Minibinder variants against an ASCH domain-containing protein

An arginine on a loop near the N-terminus stands out in this site, a long, charged side chain beside a patch made mostly of leucines and prolines. The target is an ASCH domain-containing protein from Micrococcales, possibly a single domain of the full protein, and the binder is a helical minibinder of 74 residues. No binding measurements enter here; every structure and outcome is a prediction.

Target sequence: MGACSHPDSAPQRLLRFHPGYYESTVSGQKTLTVRWQESHSPGPALAYFEHTEHGPLPVDITSVDTCRLSELTPQLLHLREGSSVDSYVANLRKHYPTMPQDARVDIVTFRLSAPNI

Starting binder sequence: SQRLRELLAMGKMWIKEGADGEELYFAIIALAHAAGIKLTKRQKELLEKYKNDAEIMKKYAEKMVAKAEKVAAQ

Co-folded model of the target and the binder:
């Protein structure tokens, strides 16, 4: 473990998404997102979609699991058939152009907040 | 209205816990949208101007919670 050069940031209760993820998120198909250099913890949060008319959605972050990019598997990412980890990571690098080759990332698992039973 | 009730509970909790200005900003937007409360151009400008000011955003969030509660009671 290397020395920390800055204090730990407070957990963020916001999940920012590209507008293209709205439909998959609201339908419940998208239940995880991989983040680099974003501090999250389980609990209530808001998912918001840049540049859209849609209001933020209440979600529940159910887990945050840290791993190296080299440790990602299709199972960890809940990938559909025909999708590869390499393609997923290539898309991730578009969002994080300075991300190291084998960065530590967080797999943030979430779901839309459930109504009463 | 289930989403509205959930957002009301979240908004009140975030106000009490001292959420930062950006968190309160998005909570205000979420509440307004869920409650069908239209924000005027001036209100949107003020929200953007003070987005990173937790004290001002707390006051705005308290006002939006009150408005949204009235809607939820109907």

The arginine is target R13, and it forms salt bridges with binder E17 and E23. The binder's first helix runs past target P115, S113, P58, P44 and L46 to reach it, while the second helix covers target L14, Y48, L46, P56 and G55. Substitutions always refer to the binder. Each design is made from the baseline, the best sequence so far, and is compared with it.

A30F comes out behind the starting sequence in the prediction. Binder A30, on the second helix, rests against target L46 and P56, and with phenylalanine there the binder cannot be placed with confidence. A ring probably needs more room than these two residues leave for a methyl group.

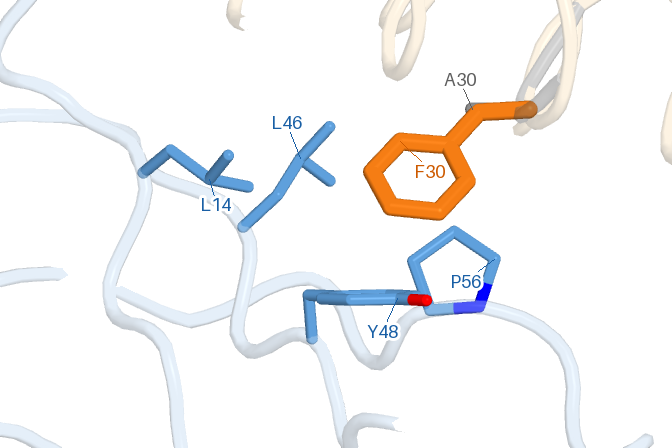
A30F with target L14, L46, Y48 and P56, the old binder laid onto the new pose; in the close-ups the old side chain is gray, the new one orange and the target's residues blue. Here and below, any dashes link polar atoms that lie close in one sampled model; some don't hold up in repeat predictions, and the text doesn't count them.

R3S also falls behind in the prediction. Near the start of the first helix, binder R3 lies against target P58, and the serine variant has no reliable pose. Arginine has a stretch of nonpolar carbons that can cover a proline ring, and serine is likely too short to do the same.

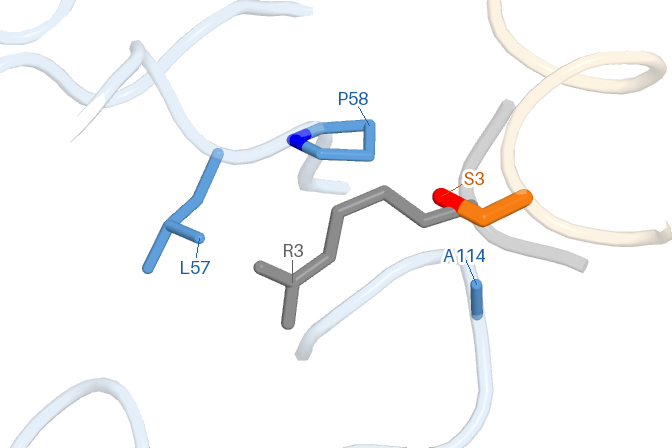
R3S beside target L57, P58 and A114.

The prediction puts H33F behind the baseline. Binder H33, on the second helix, sits against G55 in a target loop, but the position of the substituted binder is uncertain. Glycine leaves its polar backbone accessible, which may suit a ring that can form hydrogen bonds better than a purely hydrocarbon one.

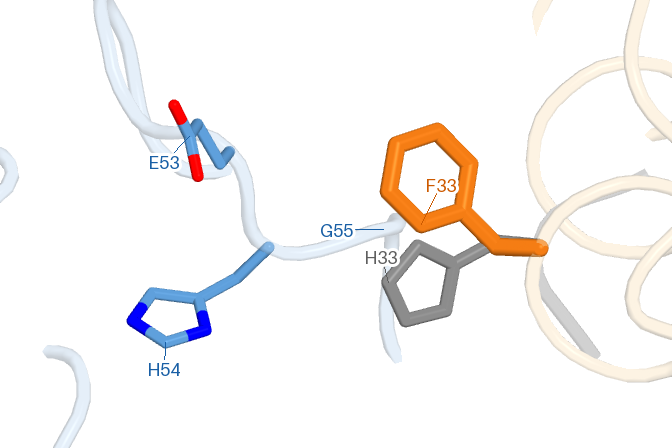
H33F with target E53, H54 and G55.

Q2A+A27M comes out ahead in the prediction and becomes the baseline. On the first helix, alanine keeps the contact that binder Q2 has with target P115. On the second, binder A27 only grazes target L46, whereas methionine settles against it. Binder E6 also gains a contact with target P58. A flexible nonpolar side chain filling space beside a leucine is a plausible source of the gain, but neither substitution is tested alone, so the credit belongs to the pair.

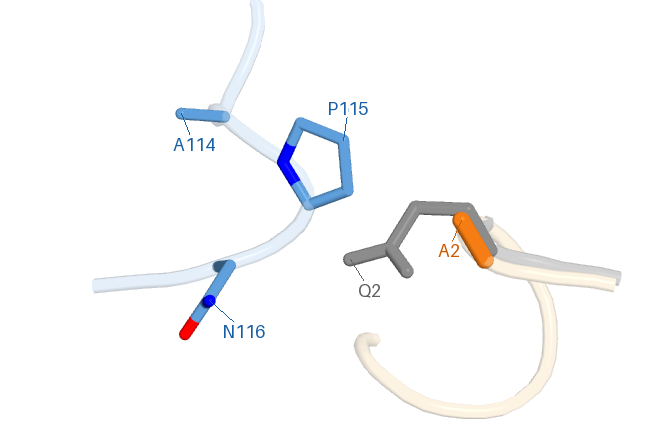
Q2A near target A114, P115 and N116.

With E6A, the design lands far behind the new baseline in the prediction. Binder E6 extends from the first helix to target P58 and S113, and cutting it back to alanine leaves no dependable model of the complex. The loss of reach, of the polar tip, or of both may be responsible.

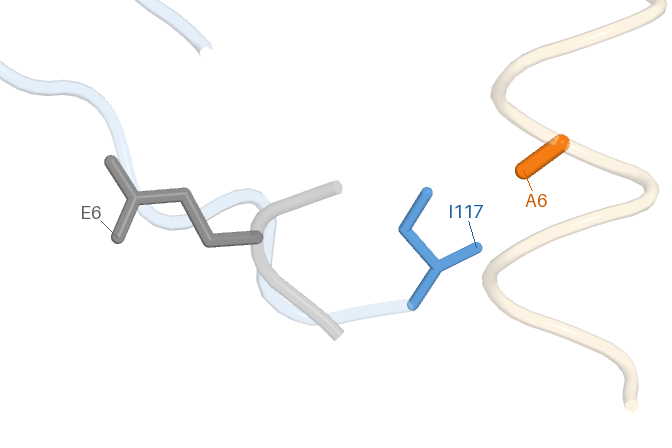
E6A with target I117, the old binder laid onto the new pose.

E17W is predicted to come out far behind. Binder E17, on the first helix, forms a salt bridge with target R13, and the tryptophan variant finds no settled position. An aromatic ring can stack against an arginine, but here it apparently cannot stand in for the negative charge, and its bulk may add to the cost.

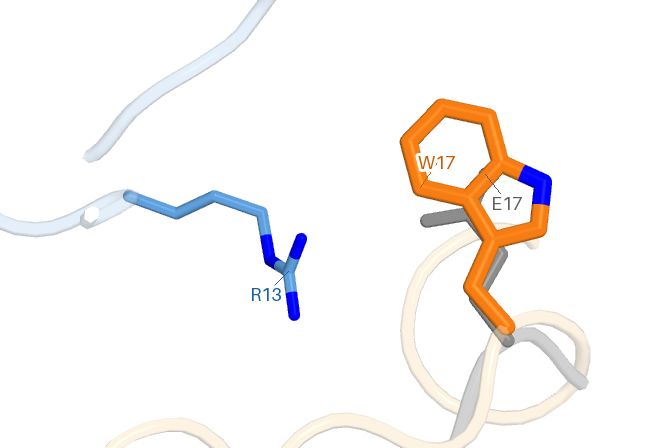
E17W and target R13.

F26D, too, ends up far behind in the prediction. Binder F26 projects from the second helix onto target L14, Y48 and P56; with aspartate, the binder's placement becomes unreliable. The likely reason is that a broad ring gives way to a short, charged group, which is costly to remove from water and bury against such a nonpolar surface.

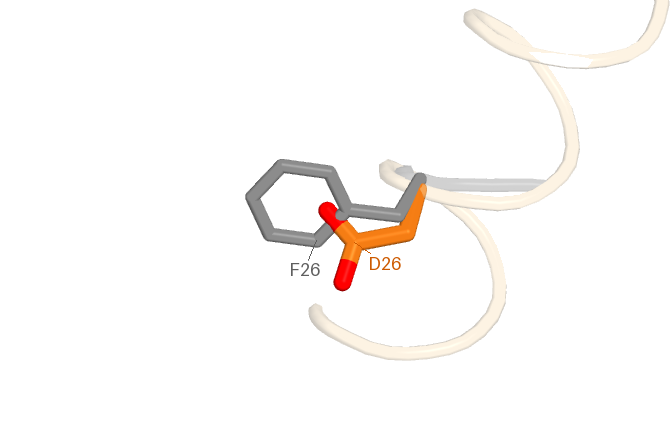
F26D with the old binder laid onto the new pose and no target residue close enough to be drawn.

The pair E6R+E23K comes out far behind in the prediction. In the baseline, binder E6 meets target P58 and S113. Binder E23, on the second helix, lies against target R13 and L14, holding the arginine by both a salt bridge and a hydrogen bond to its backbone. No trustworthy pose emerges after the two charge reversals. Lysine would be expected to repel target R13, though its share of the loss cannot be separated from that of E6R.

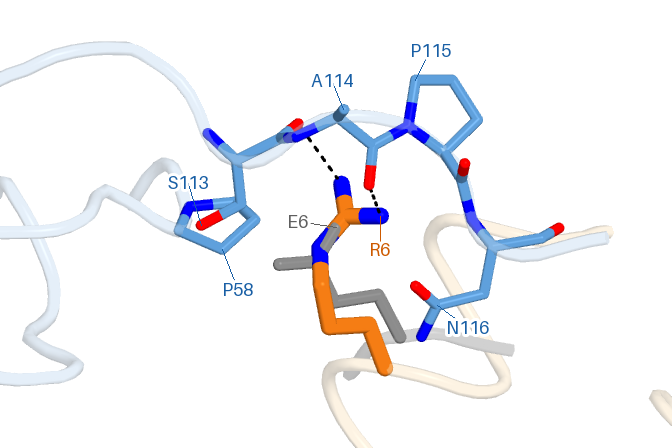
E6R with target P58, S113, A114, P115 and N116.

For L7S+A19R, the predicted result is far behind the baseline. Binder L7, on the first helix, contacts target P58, while binder A19, in the loop between the first two helices, contacts target R13. The new complex is too uncertain to yield contacts. Serine removes nonpolar surface and arginine brings a positive charge close to another, so either substitution could be at fault.

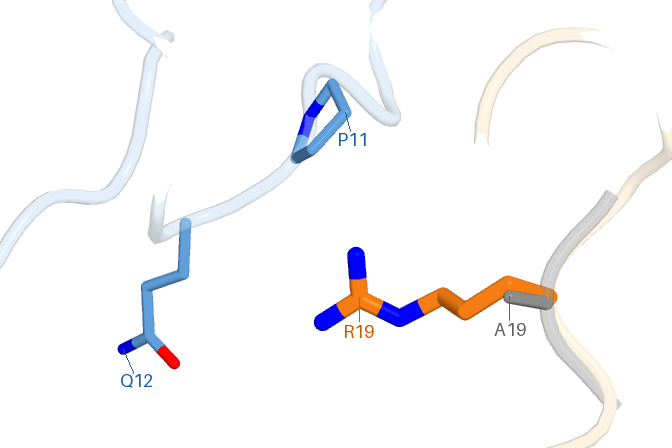
A19R with target P11 and Q12, the old binder laid onto the new pose.

A2M+A19W likewise finishes far behind in the prediction. Binder A2 and A19 touch target P115 and R13 respectively, at opposite ends of the site, and enlarging both leaves the binder without a well-defined position. Tryptophan may crowd the arginine, but a cost from the methionine cannot be excluded.

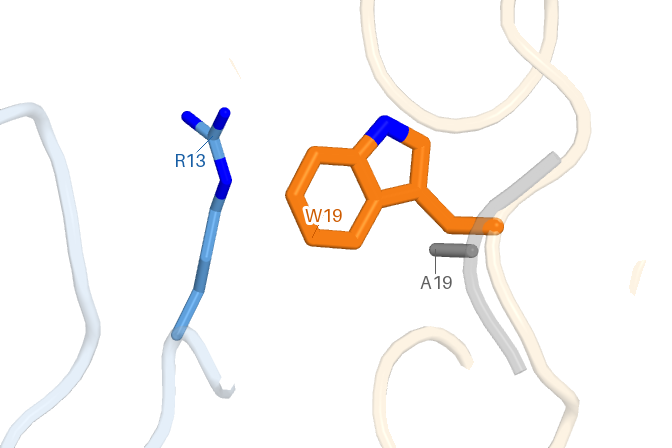
A19W next to target R13.

In the prediction, A30D falls far behind. The methyl group of binder A30 sits against target L46 and P56, and the aspartate variant gives no credible pose. Neither of those side chains can satisfy a carboxylate. Together with A30F, this suggests a position that needs to be both small and nonpolar.

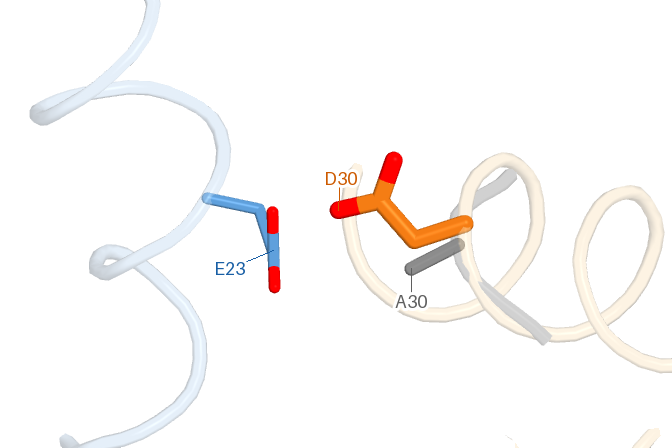
A30D with the target's own E23, the old binder laid onto the new pose.

E6Y+E23F comes out far behind in the prediction. Aromatic rings replace the binder glutamates that meet target P58 and S113 on one side and target R13 and L14 on the other, and where the binder then sits is unclear. A phenylalanine side chain can form neither the salt bridge nor the hydrogen bond with target R13. That is a reasonable explanation, although the tyrosine may contribute as well.

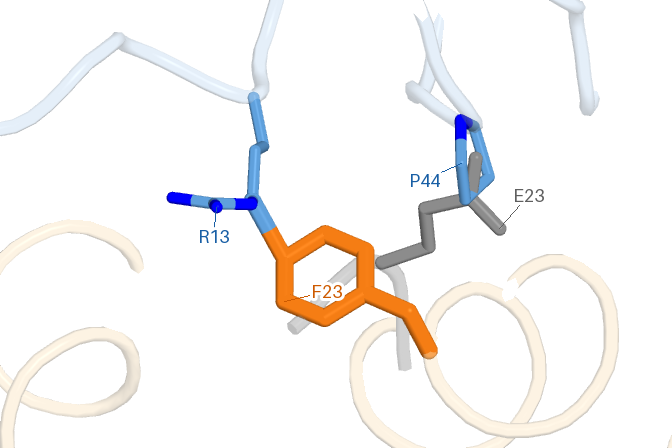
E23F with target R13 and P44, the old binder laid onto the new pose.

F26Y comes out far ahead in the prediction and is carried forward with Q2A+A27M. Binder Y26 touches the same target residues as the phenylalanine, L14, Y48 and P56, so the contacts do not explain the size of the gain. Tyrosine keeps the ring and adds a hydroxyl, which may be comfortable at the edge of the nonpolar patch. Read alongside F26D, the result suggests that polarity is welcome here when it is uncharged and carried on an aromatic ring.

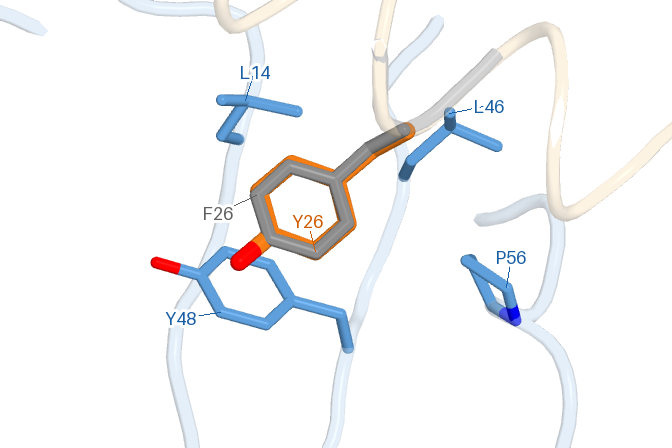
F26Y among target L14, L46, Y48 and P56.

Against this baseline, E6D comes out behind in the prediction. Binder E6 lies against both target P58 and S113, whereas aspartate loses the proline and only brushes the serine. The charge is the same and the side chain is one carbon shorter, which points to reach as an important property here, in agreement with E6A.

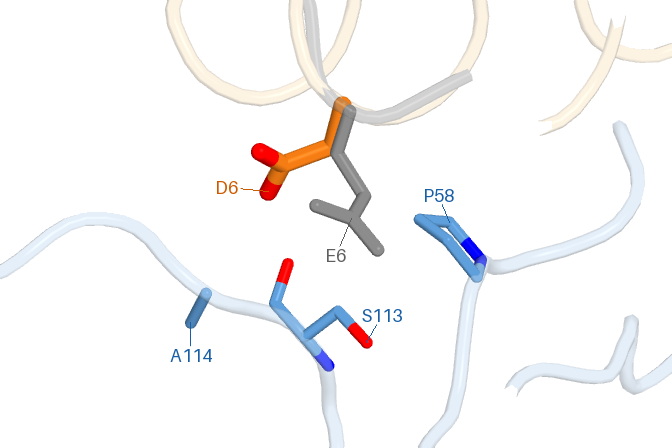
E6D with target P58, S113 and A114.

The prediction places A19L far behind. In the current baseline, binder A19 makes only glancing contact with target R13, and leucine makes a fuller one. Binder E23, however, loses its salt bridge to that arginine while picking up a contact with target P11. The larger loop residue seems to gain packing at the expense of a more valuable charge pair. The paired designs containing A19R and A19W fit this reading, though they do not isolate the position.

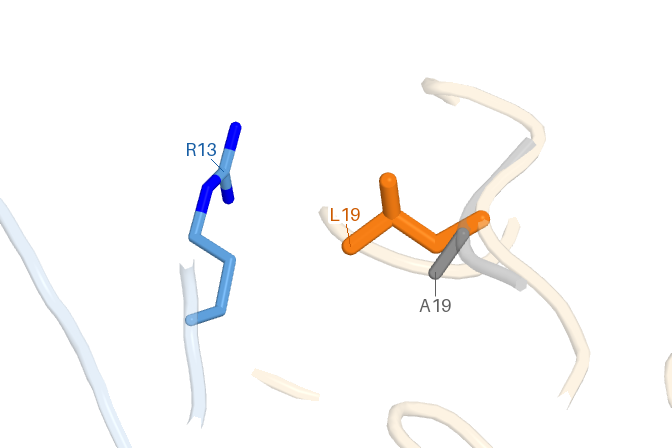
A19L beside target R13.

A9R moves ahead in the prediction and joins the baseline. Binder A9, on the first helix, has no consistent contact with the target, and arginine just reaches target P44. Elsewhere, binder E22 and E23 both gain contacts with target P11. The benefit may come from a small shift in how the binder sits, but the contacts do not settle this, since binder E23 also gains target P11 with A19L.

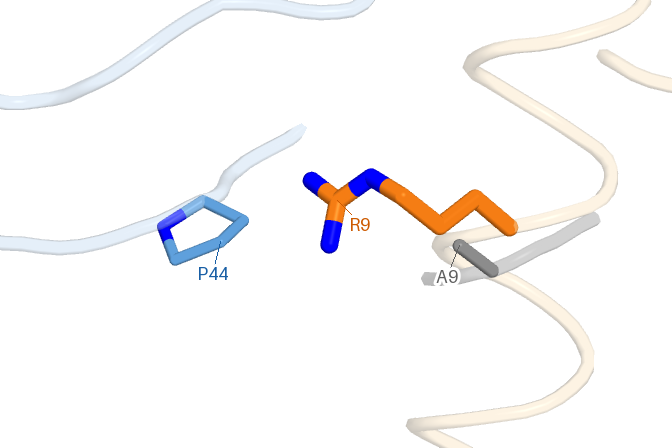
A9R and target P44.

E23N drops far behind in the prediction. Binder E23 contacts target P11, R13 and L14, with its salt bridge and backbone hydrogen bond to the arginine. Asparagine keeps neither bond and merely skims target R13 and L14, and binder E22 loses its contact with target P11. This design isolates position 23, and it suggests that a shorter, neutral polar group cannot replace the charge and reach of glutamate.

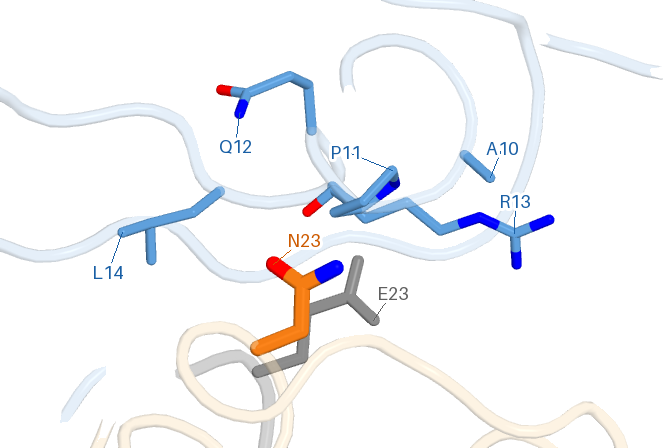
E23N with target A10, P11, Q12, R13 and L14.

The best design overall is Q2A+A9R+F26Y+A27M. It comes out far ahead of the starting sequence in the prediction, and its interface is modelled with confidence.

Final binder sequence: SARLRELLRMGKMWIKEGADGEELYYMIIALAHAAGIKLTKRQKELLEKYKNDAEIMKKYAEKMVAKAEKVAAQ

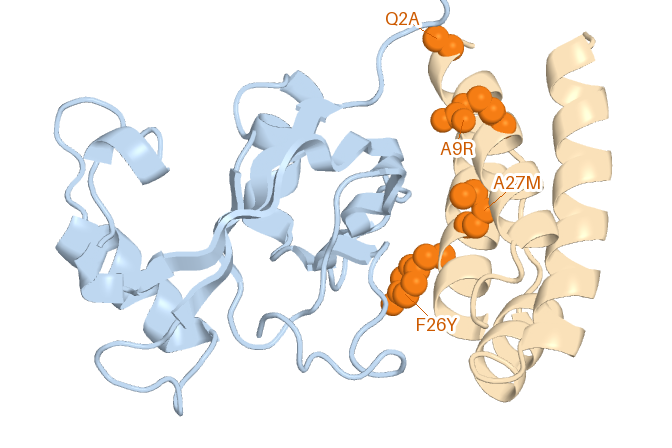
The whole final complex, with the target in pale blue, the binder in pale orange and the side chains that differ from the start as orange spheres.

Around target R13, the predictions favor glutamates at binder positions 17 and 23, both forming salt bridges and the latter also bonding to the backbone. They favor alanine at binder loop position 19, where a small residue appears to leave that arrangement undisturbed.

Over the nonpolar patch, they favor an aromatic ring at binder position 26, with tyrosine well ahead of phenylalanine, and alanine at position 30. Methionine at position 27 covers target L46 and is favored together with alanine at position 2. Binder M10, W14 and I29 also lie on this patch, but no design varies them. Near target P58, the preference is for long side chains, arginine at binder position 3 and glutamate at position 6, with binder L7 retained beside them. Arginine is favored at binder position 9 despite little direct contact, and histidine at position 33, where the final model shows a hydrogen bond to the backbone of target E53.

The changes to avoid in the binder, as far as the predictions go, are removing either glutamate that pairs with target R13, enlarging position 19, shortening position 3 or 6, putting an acid at position 26 or 30, and placing phenylalanine at position 30 or 33.